# Editing a nanobody against a Flavobacterium antitoxin-family protein

The target is a Flavobacterium protein containing an antitoxin Xre/MbcA/ParS-like toxin-binding domain, and the sequence used here may be just one domain of it.

Target sequence: MEERLEDSGLEVHEPAAVYNYMQTRLPDFNFMERLYNLVSLTEDTLAYWLSITPKTIRTYRKNRDLKLKANTKEQIVMLLLLYKHGEELFGDVKTFESWLAAPNISLGGVAPQQFLNTVNGIRLIDNKLTALAFGENA

The site is mostly helical. It mixes nonpolar and aromatic side chains, including Tyr21, Phe31, Leu38, Leu80 and Leu81, with charged ones such as Arg34, Lys84 and Glu88. A loop contributes Leu26 and Pro27.

The binder is a 113-residue nanobody, numbered sequentially, that starts out contacting the target through its CDR1 and CDR2 loops.

Starting design: QVQLQESGGGLVQPGGSLRLSCAASGTLSSVLATGWYRQAPGKERELVASIIIFDITDYAESVEGRFTISRDNVKNTLYLQMNSLKPEDTAMYYCRDERSGSWGQGTQVTVSS

Structure prediction before any mutation:
């Protein structure tokens, strides 16, 4: 497992993956739309993660020529990478989201989803996923 | 390091359909883009379609609505469904894995009446 971790290419901390997605020709709208449809938690939760209002999310979803600020696109990319990691670990997105929503003792009883409004918080939660992959007390 | 093998090209009439396949010898990257490119005689190679994690896709304007990219990560195979083919779609079609930079050998698509 450890020797193959780098080959997965799915970790939030891998700068090449984040950089490449930031530099793709793929429209910003496609990133926003996929994240919106992927996240089955509330629209308020997604708005909280992106530090925007639900109205702003709905405005973005009507604009196929959307141009996101770099920091917002980076958060969306990092959330997509986190979701891919969680999907692989838990088997599906819905099970991963159940883990995100549940109070976590190692986080002081706070649900992991509360940390996803910052880059450092996303990295923290991704590290927790990596620790789960190697064992309960990693 | 990834070896790619395209198939499914051929001769087809305008309005027809073809499905291209690209079989990979290794794991196609689910984090970096994979895609189909084409090169018509006398033209530069151009991106036709790309796909990344969670099936986020993009298409060249000239093929949008007619072509659909997909992949099967279990079979490590990339597909391009081409509908409503036009003579200007005539080209050698290549798949590429952007992580490794690998190209396939190409498969010829010819659309003529």
């Amino acid at each position: 497992m450890e020797e193959r971790l780098e080959d997965s290419g799915l970790e939030v901390h891998e700068p090449a993956a984040v950089y490449n997605y930031m530099q793709t020709r793929l429209p910003d709208f496609n990133f926003m739309e996929r994240l919106y449809n992927l996240v089955s938690l509330t629209e308020d939760t997604l708005a909280y993660w992106l530090s925007i209002t639900p109205k702003t999310i709905r405005t973005y979803r009507k604009n196929r020529d959307l141009k996101l600020k770099a920091n917002t696109k980076e958060q969306i990319v990092m959330l997509l990478l986190l979701y891919k990691h969680g999907e692989e670990l838990f088997g599906d997105v819905k099970t991963f989201e159940s883990w995100l929503a549940a109070p976590n003792i190692s986080l002081g009883g706070v649900a992991p989803q509360q940390f996803l409004n910052t880059v450092n918080g996303i990295r923290l939660i991704d590290n927790k996923l990596t620790a789960l992959a190697f064992g309960e007390n990693a | 390091q990834v070896q790619l093998q395209e198939s499914g090209g051929g001769l087809v009439q305008p309005g027809g359909s073809l499905r291209l396949s690209c079989a990979a010898s290794g794991t196609l990257s689910s984090v970096l883009a994979t895609g189909w490119y084409r090169q018509a005689p006398g033209k530069e190679r151009e991106l036709v379609a790309s796909i990344i994690i969670f099936d986020i896709t993009d298409y060249a304007e000239s093929v949008e609505g007619r072509f659909t990219i997909s992949r099967d990560n279990v079979k490590n195979t990339l597909y391009l469904q081409m509908n409503s083919l036009k003579p200007e779609d005539t080209a050698m079609y290549y798949c590429r894995d952007e992580r490794s930079g690998s190209w396939g050998q190409g498969t010829q698509v010819t659309v003529s009446s």

All structures and binding outcomes here come from computer prediction, not from experiment. Each variant is compared with the parent, the best design up to that point.

## Val31 to Phe

What does an aromatic ring do at this CDR1 position? The edit is predicted to weaken binding. The parent's Val31 hydrogen-bonds through its backbone to the target's Tyr21. The variant cannot be placed reliably on the target, so the cause stays unclear.

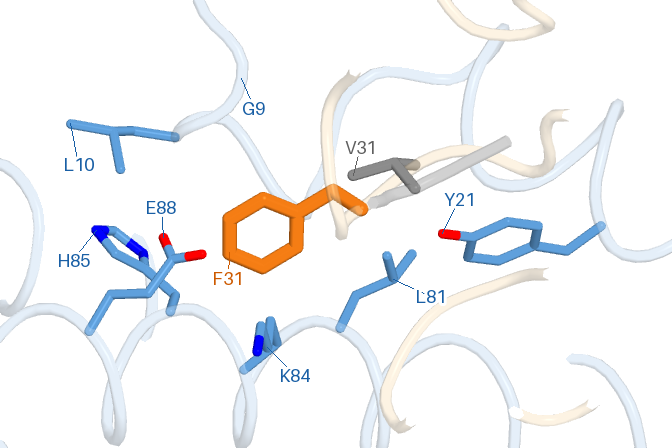
Val31 to Phe near the target's Tyr21, Leu81 and Glu88, with the old side chain gray, the new one orange and target residues blue. In every panel, a dashed line is a polar contact in that particular model; a bond that most other predictions lack is treated as absent in the text.

## Phe54 to Met

Can a flexible chain stand in for a ring in CDR2? Predicted binding weakens. Phe54 lies against the target's Arg34, Leu38, Leu80, Tyr83 and Lys84, with a backbone hydrogen bond to Arg34. Methionine may fill that space less well, though this variant's pose is too uncertain to tell.

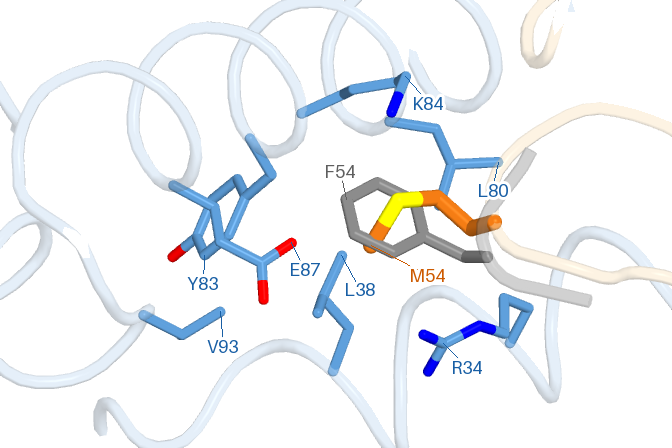
Phe54 to Met, with the target's Arg34, Leu38, Leu80 and Tyr83.

## Asp58 to Asn

What follows from removing a charge in CDR2 while keeping the shape? The variant is expected to bind more weakly. Asp58 rests on the target's Leu26, a contact that does not explain a preference for an acid, and the asparagine version yields no dependable pose.

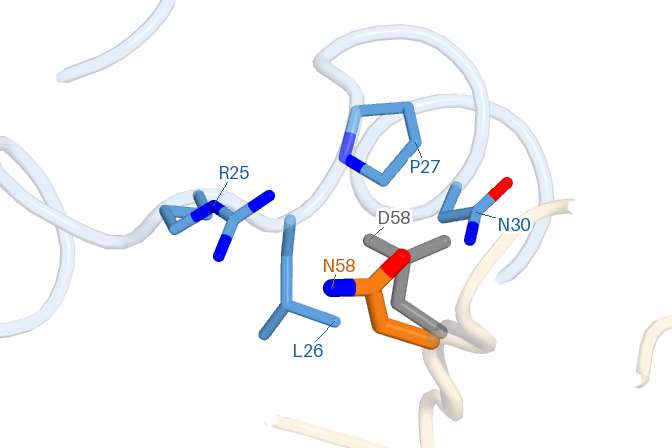
Asp58 to Asn, laid onto the parent's pose, near the target's Arg25, Leu26 and Pro27.

## Ile53 to Phe

How does a larger hydrophobic residue fare here in CDR2? It is predicted to weaken binding. Ile53 nestles among the target's Tyr21, Leu80 and Leu81. A rigid ring may crowd that spot, but with no trustworthy pose this remains a guess.

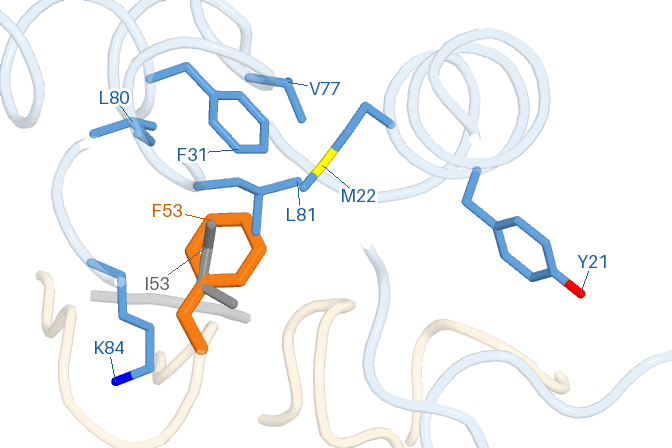
Ile53 to Phe among the target's Tyr21, Leu80 and Leu81.

## Ile52 to Met

What happens when this CDR2 side chain loses its branch? Predicted binding strengthens, and the variant becomes the parent. Ile52 touches the target's Tyr21, Leu26 and Phe31, while Met52 keeps only the first two. Flexibility may let it settle more comfortably, but the contacts alone do not explain the gain.

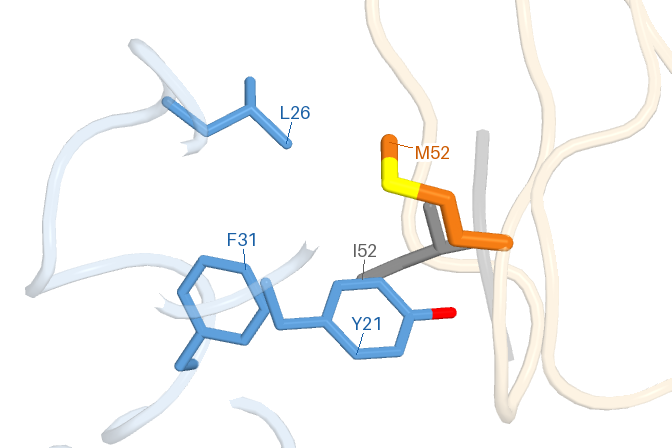
Ile52 to Met beside the target's Tyr21, Leu26 and Phe31.

## Leu32 to Tyr

How does tyrosine compare with leucine in CDR1? It is predicted to strengthen binding greatly, and is carried forward with Met52. In the parent, Leu32 rests only on the target's Ala17. Tyr32 spreads over Ala16, Ala17 and Asn20 and hydrogen-bonds to the backbone of Ala17. Small alanines leave the helix surface open, which probably suits a broad, flat ring.

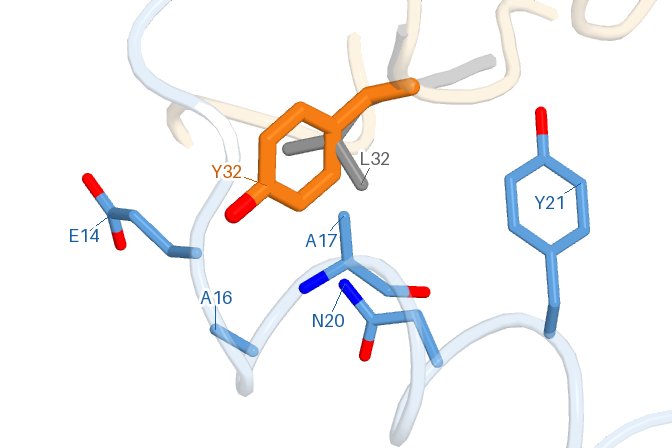
Leu32 to Tyr beside the target's Ala16, Ala17 and Asn20.

## Ile56 to Thr

Does a smaller, polar residue suit this part of CDR2? Modelled binding becomes much weaker. Ile56 presses on the target's Phe31 and Arg34, whereas threonine only grazes Arg34. The pose shifts, and the binder's Ser30 loses contact with the target's Lys84. Isoleucine's nonpolar bulk seems to help seat the nanobody.

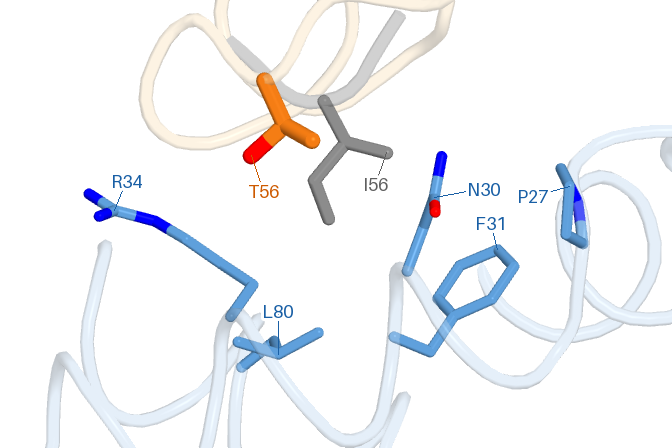
Ile56 to Thr near the target's Phe31 and Arg34.

## Ser29 to Glu

What does an acid do at this CDR1 position? The edit is predicted to weaken binding sharply. Neither residue makes lasting contact with the target, yet the binder's Ser30 leaves the target's Lys84, and its Tyr32 loses the hydrogen bond to Ala17. The effect looks indirect, perhaps working through the loop's shape.

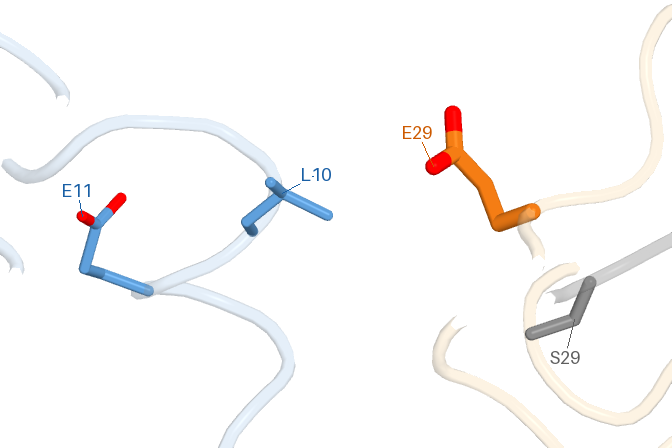
Ser29 to Glu, with the target's Leu10 and Glu11.

## Val31 to Leu and Ala33 to Tyr

What comes of enlarging two CDR1 residues at once? Together they are expected to weaken binding considerably. Val31 touches the target's Leu81 and hydrogen-bonds to Tyr21, but Leu31 holds no stable contact. Tyr33 lies on the target's Asn20 and Tyr21, where alanine only brushed Tyr21.

The pose moves: the binder's Tyr32 trades the target's Ala16 for Lys84, and its Ser30 loses both Lys84 and a hydrogen bond to Glu88. The new contacts apparently cost more than they add, though neither edit can be blamed alone.

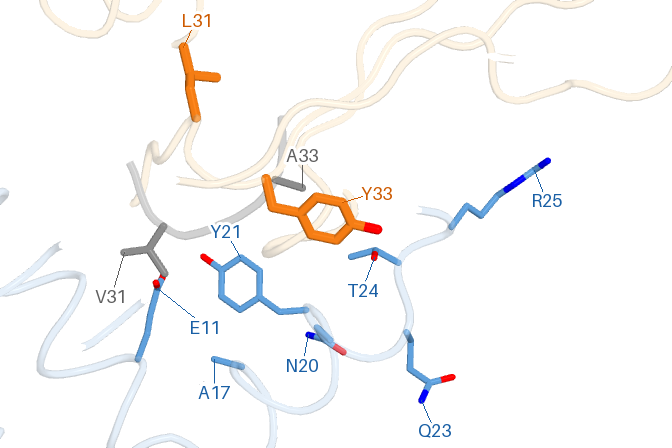
Val31 to Leu and Ala33 to Tyr, with the target's Ala17, Asn20 and Tyr21.

## Thr57 to Asp

How is an extra negative charge received in CDR2? Computed binding weakens. Thr57 skims the target's Pro27 and Asn30, and aspartate skims Leu26 and Asn30. Such light contacts offer little explanation.

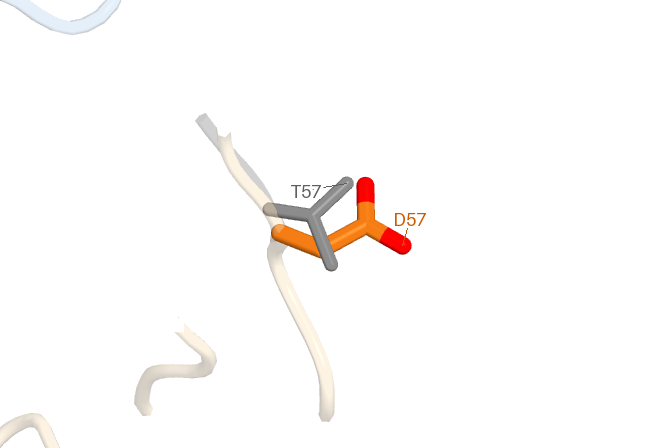
Thr57 to Asp, with no target residue close enough to be drawn.

## Phe54 to Met, alongside Met52 and Tyr32

What does this edit do in the current parent? It is again predicted to weaken binding. Met54 keeps the backbone hydrogen bond to the target's Arg34 and most of the packing, but loses Tyr83. New hydrogen bonds, from the binder's Tyr32 and Ala33 to the target's Glu14 and Tyr21 respectively, do not compensate. The ring's reach to Tyr83 may matter.

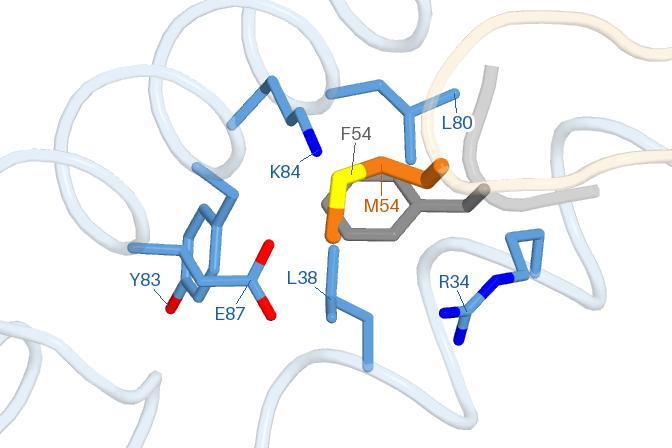
Phe54 to Met, with the target's Arg34, Leu80, Tyr83 and Lys84.

## Ser29 to Leu

And what about a nonpolar residue at position 29? Predicted binding falls steeply, and no reliable pose emerges. Ser29 has no persistent target contact to lose. Since glutamate and leucine differ in charge but are both larger than serine, the loop may need a small residue here.

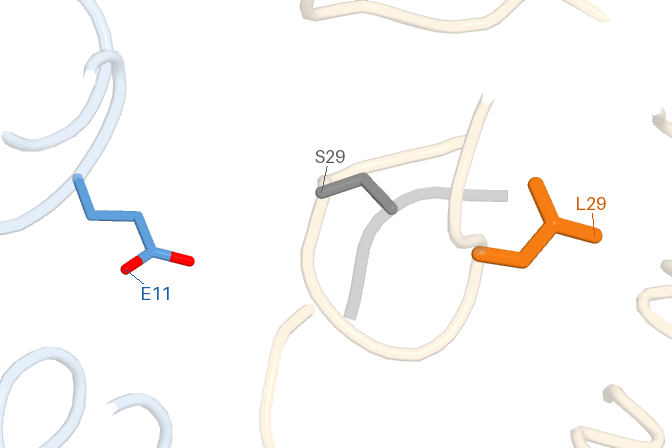
Ser29 to Leu, with the target's Glu11.

## Val31 to Tyr and Tyr32 to Phe

How does CDR1 fare with two neighboring rings? The pair is predicted to strengthen binding, and both edits join the parent. Tyr31 keeps valine's contact with the target's Leu81 and its backbone hydrogen bond to Tyr21. It also reaches Lys84, His85 and Glu88, hydrogen-bonding to Glu88 and the backbone of His85.

Phe32 gives up the hydrogen bond to the target's Ala17 but adds His13 to its packing, while the binder's Ser30 leaves Lys84. Tyrosine's hydroxyl could explain why position 31 accepts this ring when phenylalanine fared poorly. However, that was a different parent, and neither edit is tested alone here.

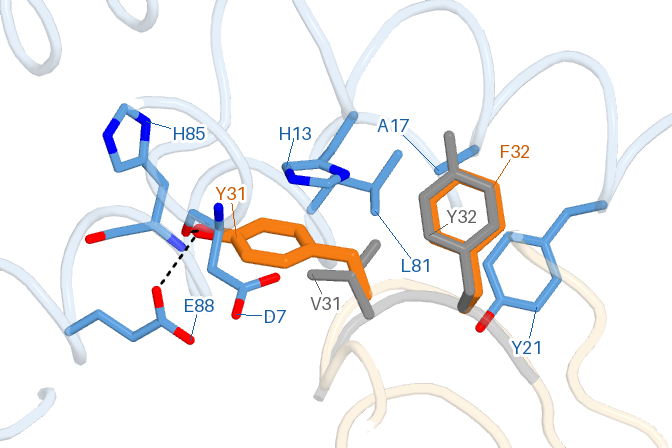
Val31 to Tyr and Tyr32 to Phe, with the target's His13, Ala17, His85 and Glu88.

## Glu98 to Asp

What does shortening an acid in CDR3 do? Predicted binding is essentially unchanged, and the parent keeps Glu98. Both residues only brush the target's Asn20, so there is probably little to gain or lose.

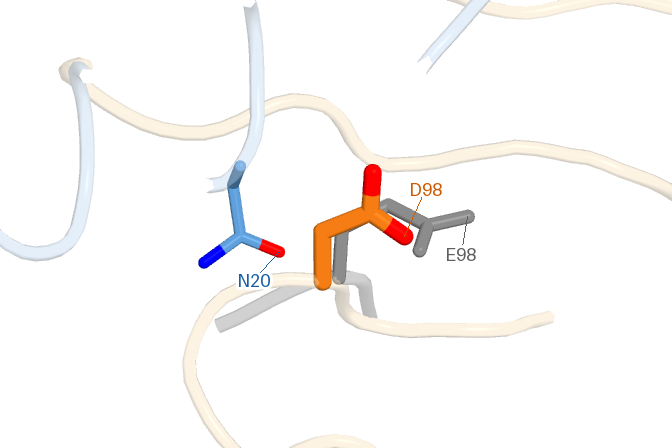
Glu98 to Asp near the target's Asn20.

## Phe54 to Ile

Can a branched side chain do the ring's job? The variant is expected to bind far more weakly, and its placement is uncertain. Isoleucine is hydrophobic but shorter, and plausibly cannot span the target's surface from Leu38 to Tyr83 as Phe54 does.

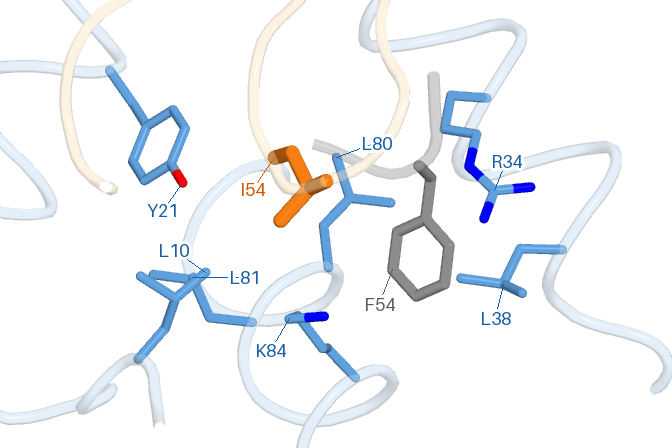
Phe54 to Ile, with the target's Arg34, Leu38, Leu80 and Lys84.

## Asp58 to Val

How does a nonpolar residue fare next to the target's loop? The edit is predicted to weaken binding. Asp58 now touches the target's Pro27, while valine rests on Leu26, which the binder's Met52 also picks up. The binder's Phe32 loses the target's His13, and its Ile56 loses Asn30. Valine and asparagine both remove a negative charge, which may matter, although no salt bridge is evident.

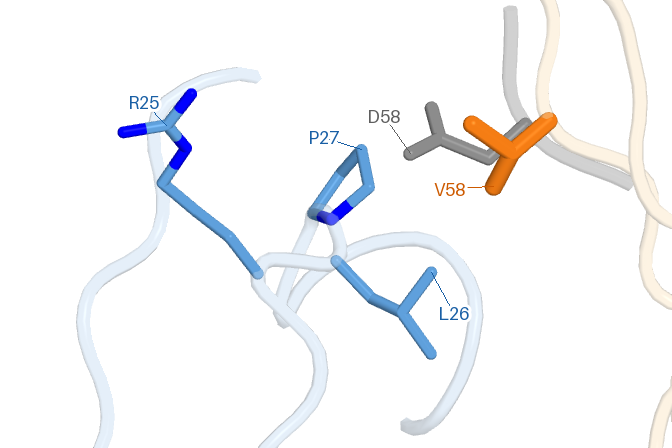
Asp58 to Val beside the target's Arg25, Leu26 and Pro27.

## Phe54 to Leu

What if the branch sits farther from the backbone? Modelled binding weakens substantially. Leu54 retains the backbone hydrogen bond to the target's Arg34 but packs against only Leu80 and Lys84. Elsewhere, the binder's Asp58 gains the target's Leu26, but Phe32 loses Asn20 and Met52 loses Pro27 and Phe31. Hydrophobicity alone appears insufficient at position 54.

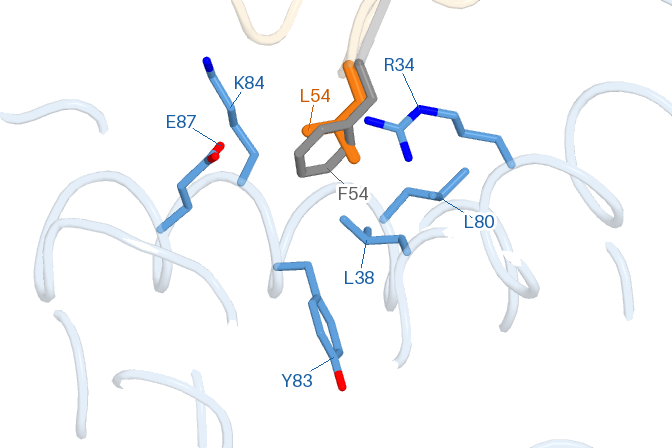
Phe54 to Leu, with the target's Arg34, Leu38, Leu80 and Tyr83.

## What this target wants from a binder

The best design carries Tyr31, Phe32 and Met52. It is predicted to bind far more strongly than the start, with a confidently modelled interface.

Final design: QVQLQESGGGLVQPGGSLRLSCAASGTLSSYFATGWYRQAPGKERELVASIMIFDITDYAESVEGRFTISRDNVKNTLYLQMNSLKPEDTAMYYCRDERSGSWGQGTQVTVSS

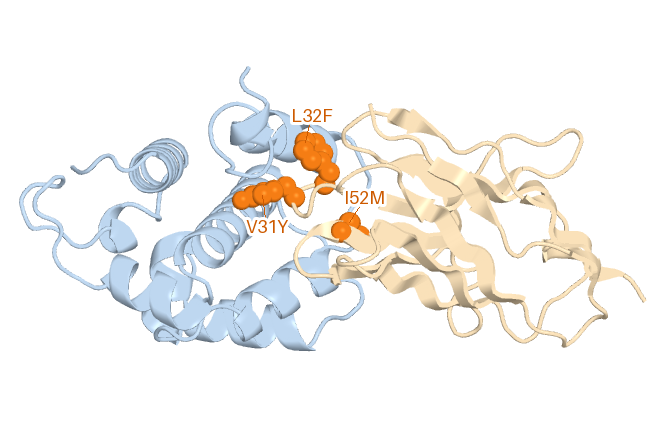
The whole final complex, with the target pale blue, the binder pale orange and the side chains that differ from the start as orange spheres.

In CDR1, the predictions favor an aromatic ring at position 32, covering the target's Ala16, Ala17 and Asn20. Paired with Phe32, they favor tyrosine at 31, which can both pack and hydrogen-bond around the target's His85 and Glu88.

In CDR2, they favor a hydrophobic core: flexible Met52 and compact Ile53 against the target's Tyr21, Phe54 between its Arg34, Leu38, Leu80, Tyr83 and Lys84, and Ile56 against its Phe31 and Arg34. At the edges, the binder's Ser30, Thr57 and Arg99 hydrogen-bond to the target's Glu88, Asn30 and His13, respectively.

The predictions argue against losing the ring at 54, adding one at 53, making 56 small and polar, placing an acid at 57, removing the acid at 58, or combining Leu31 with Tyr33. They also favor keeping Ser29 small, even though it makes no lasting contact with the target.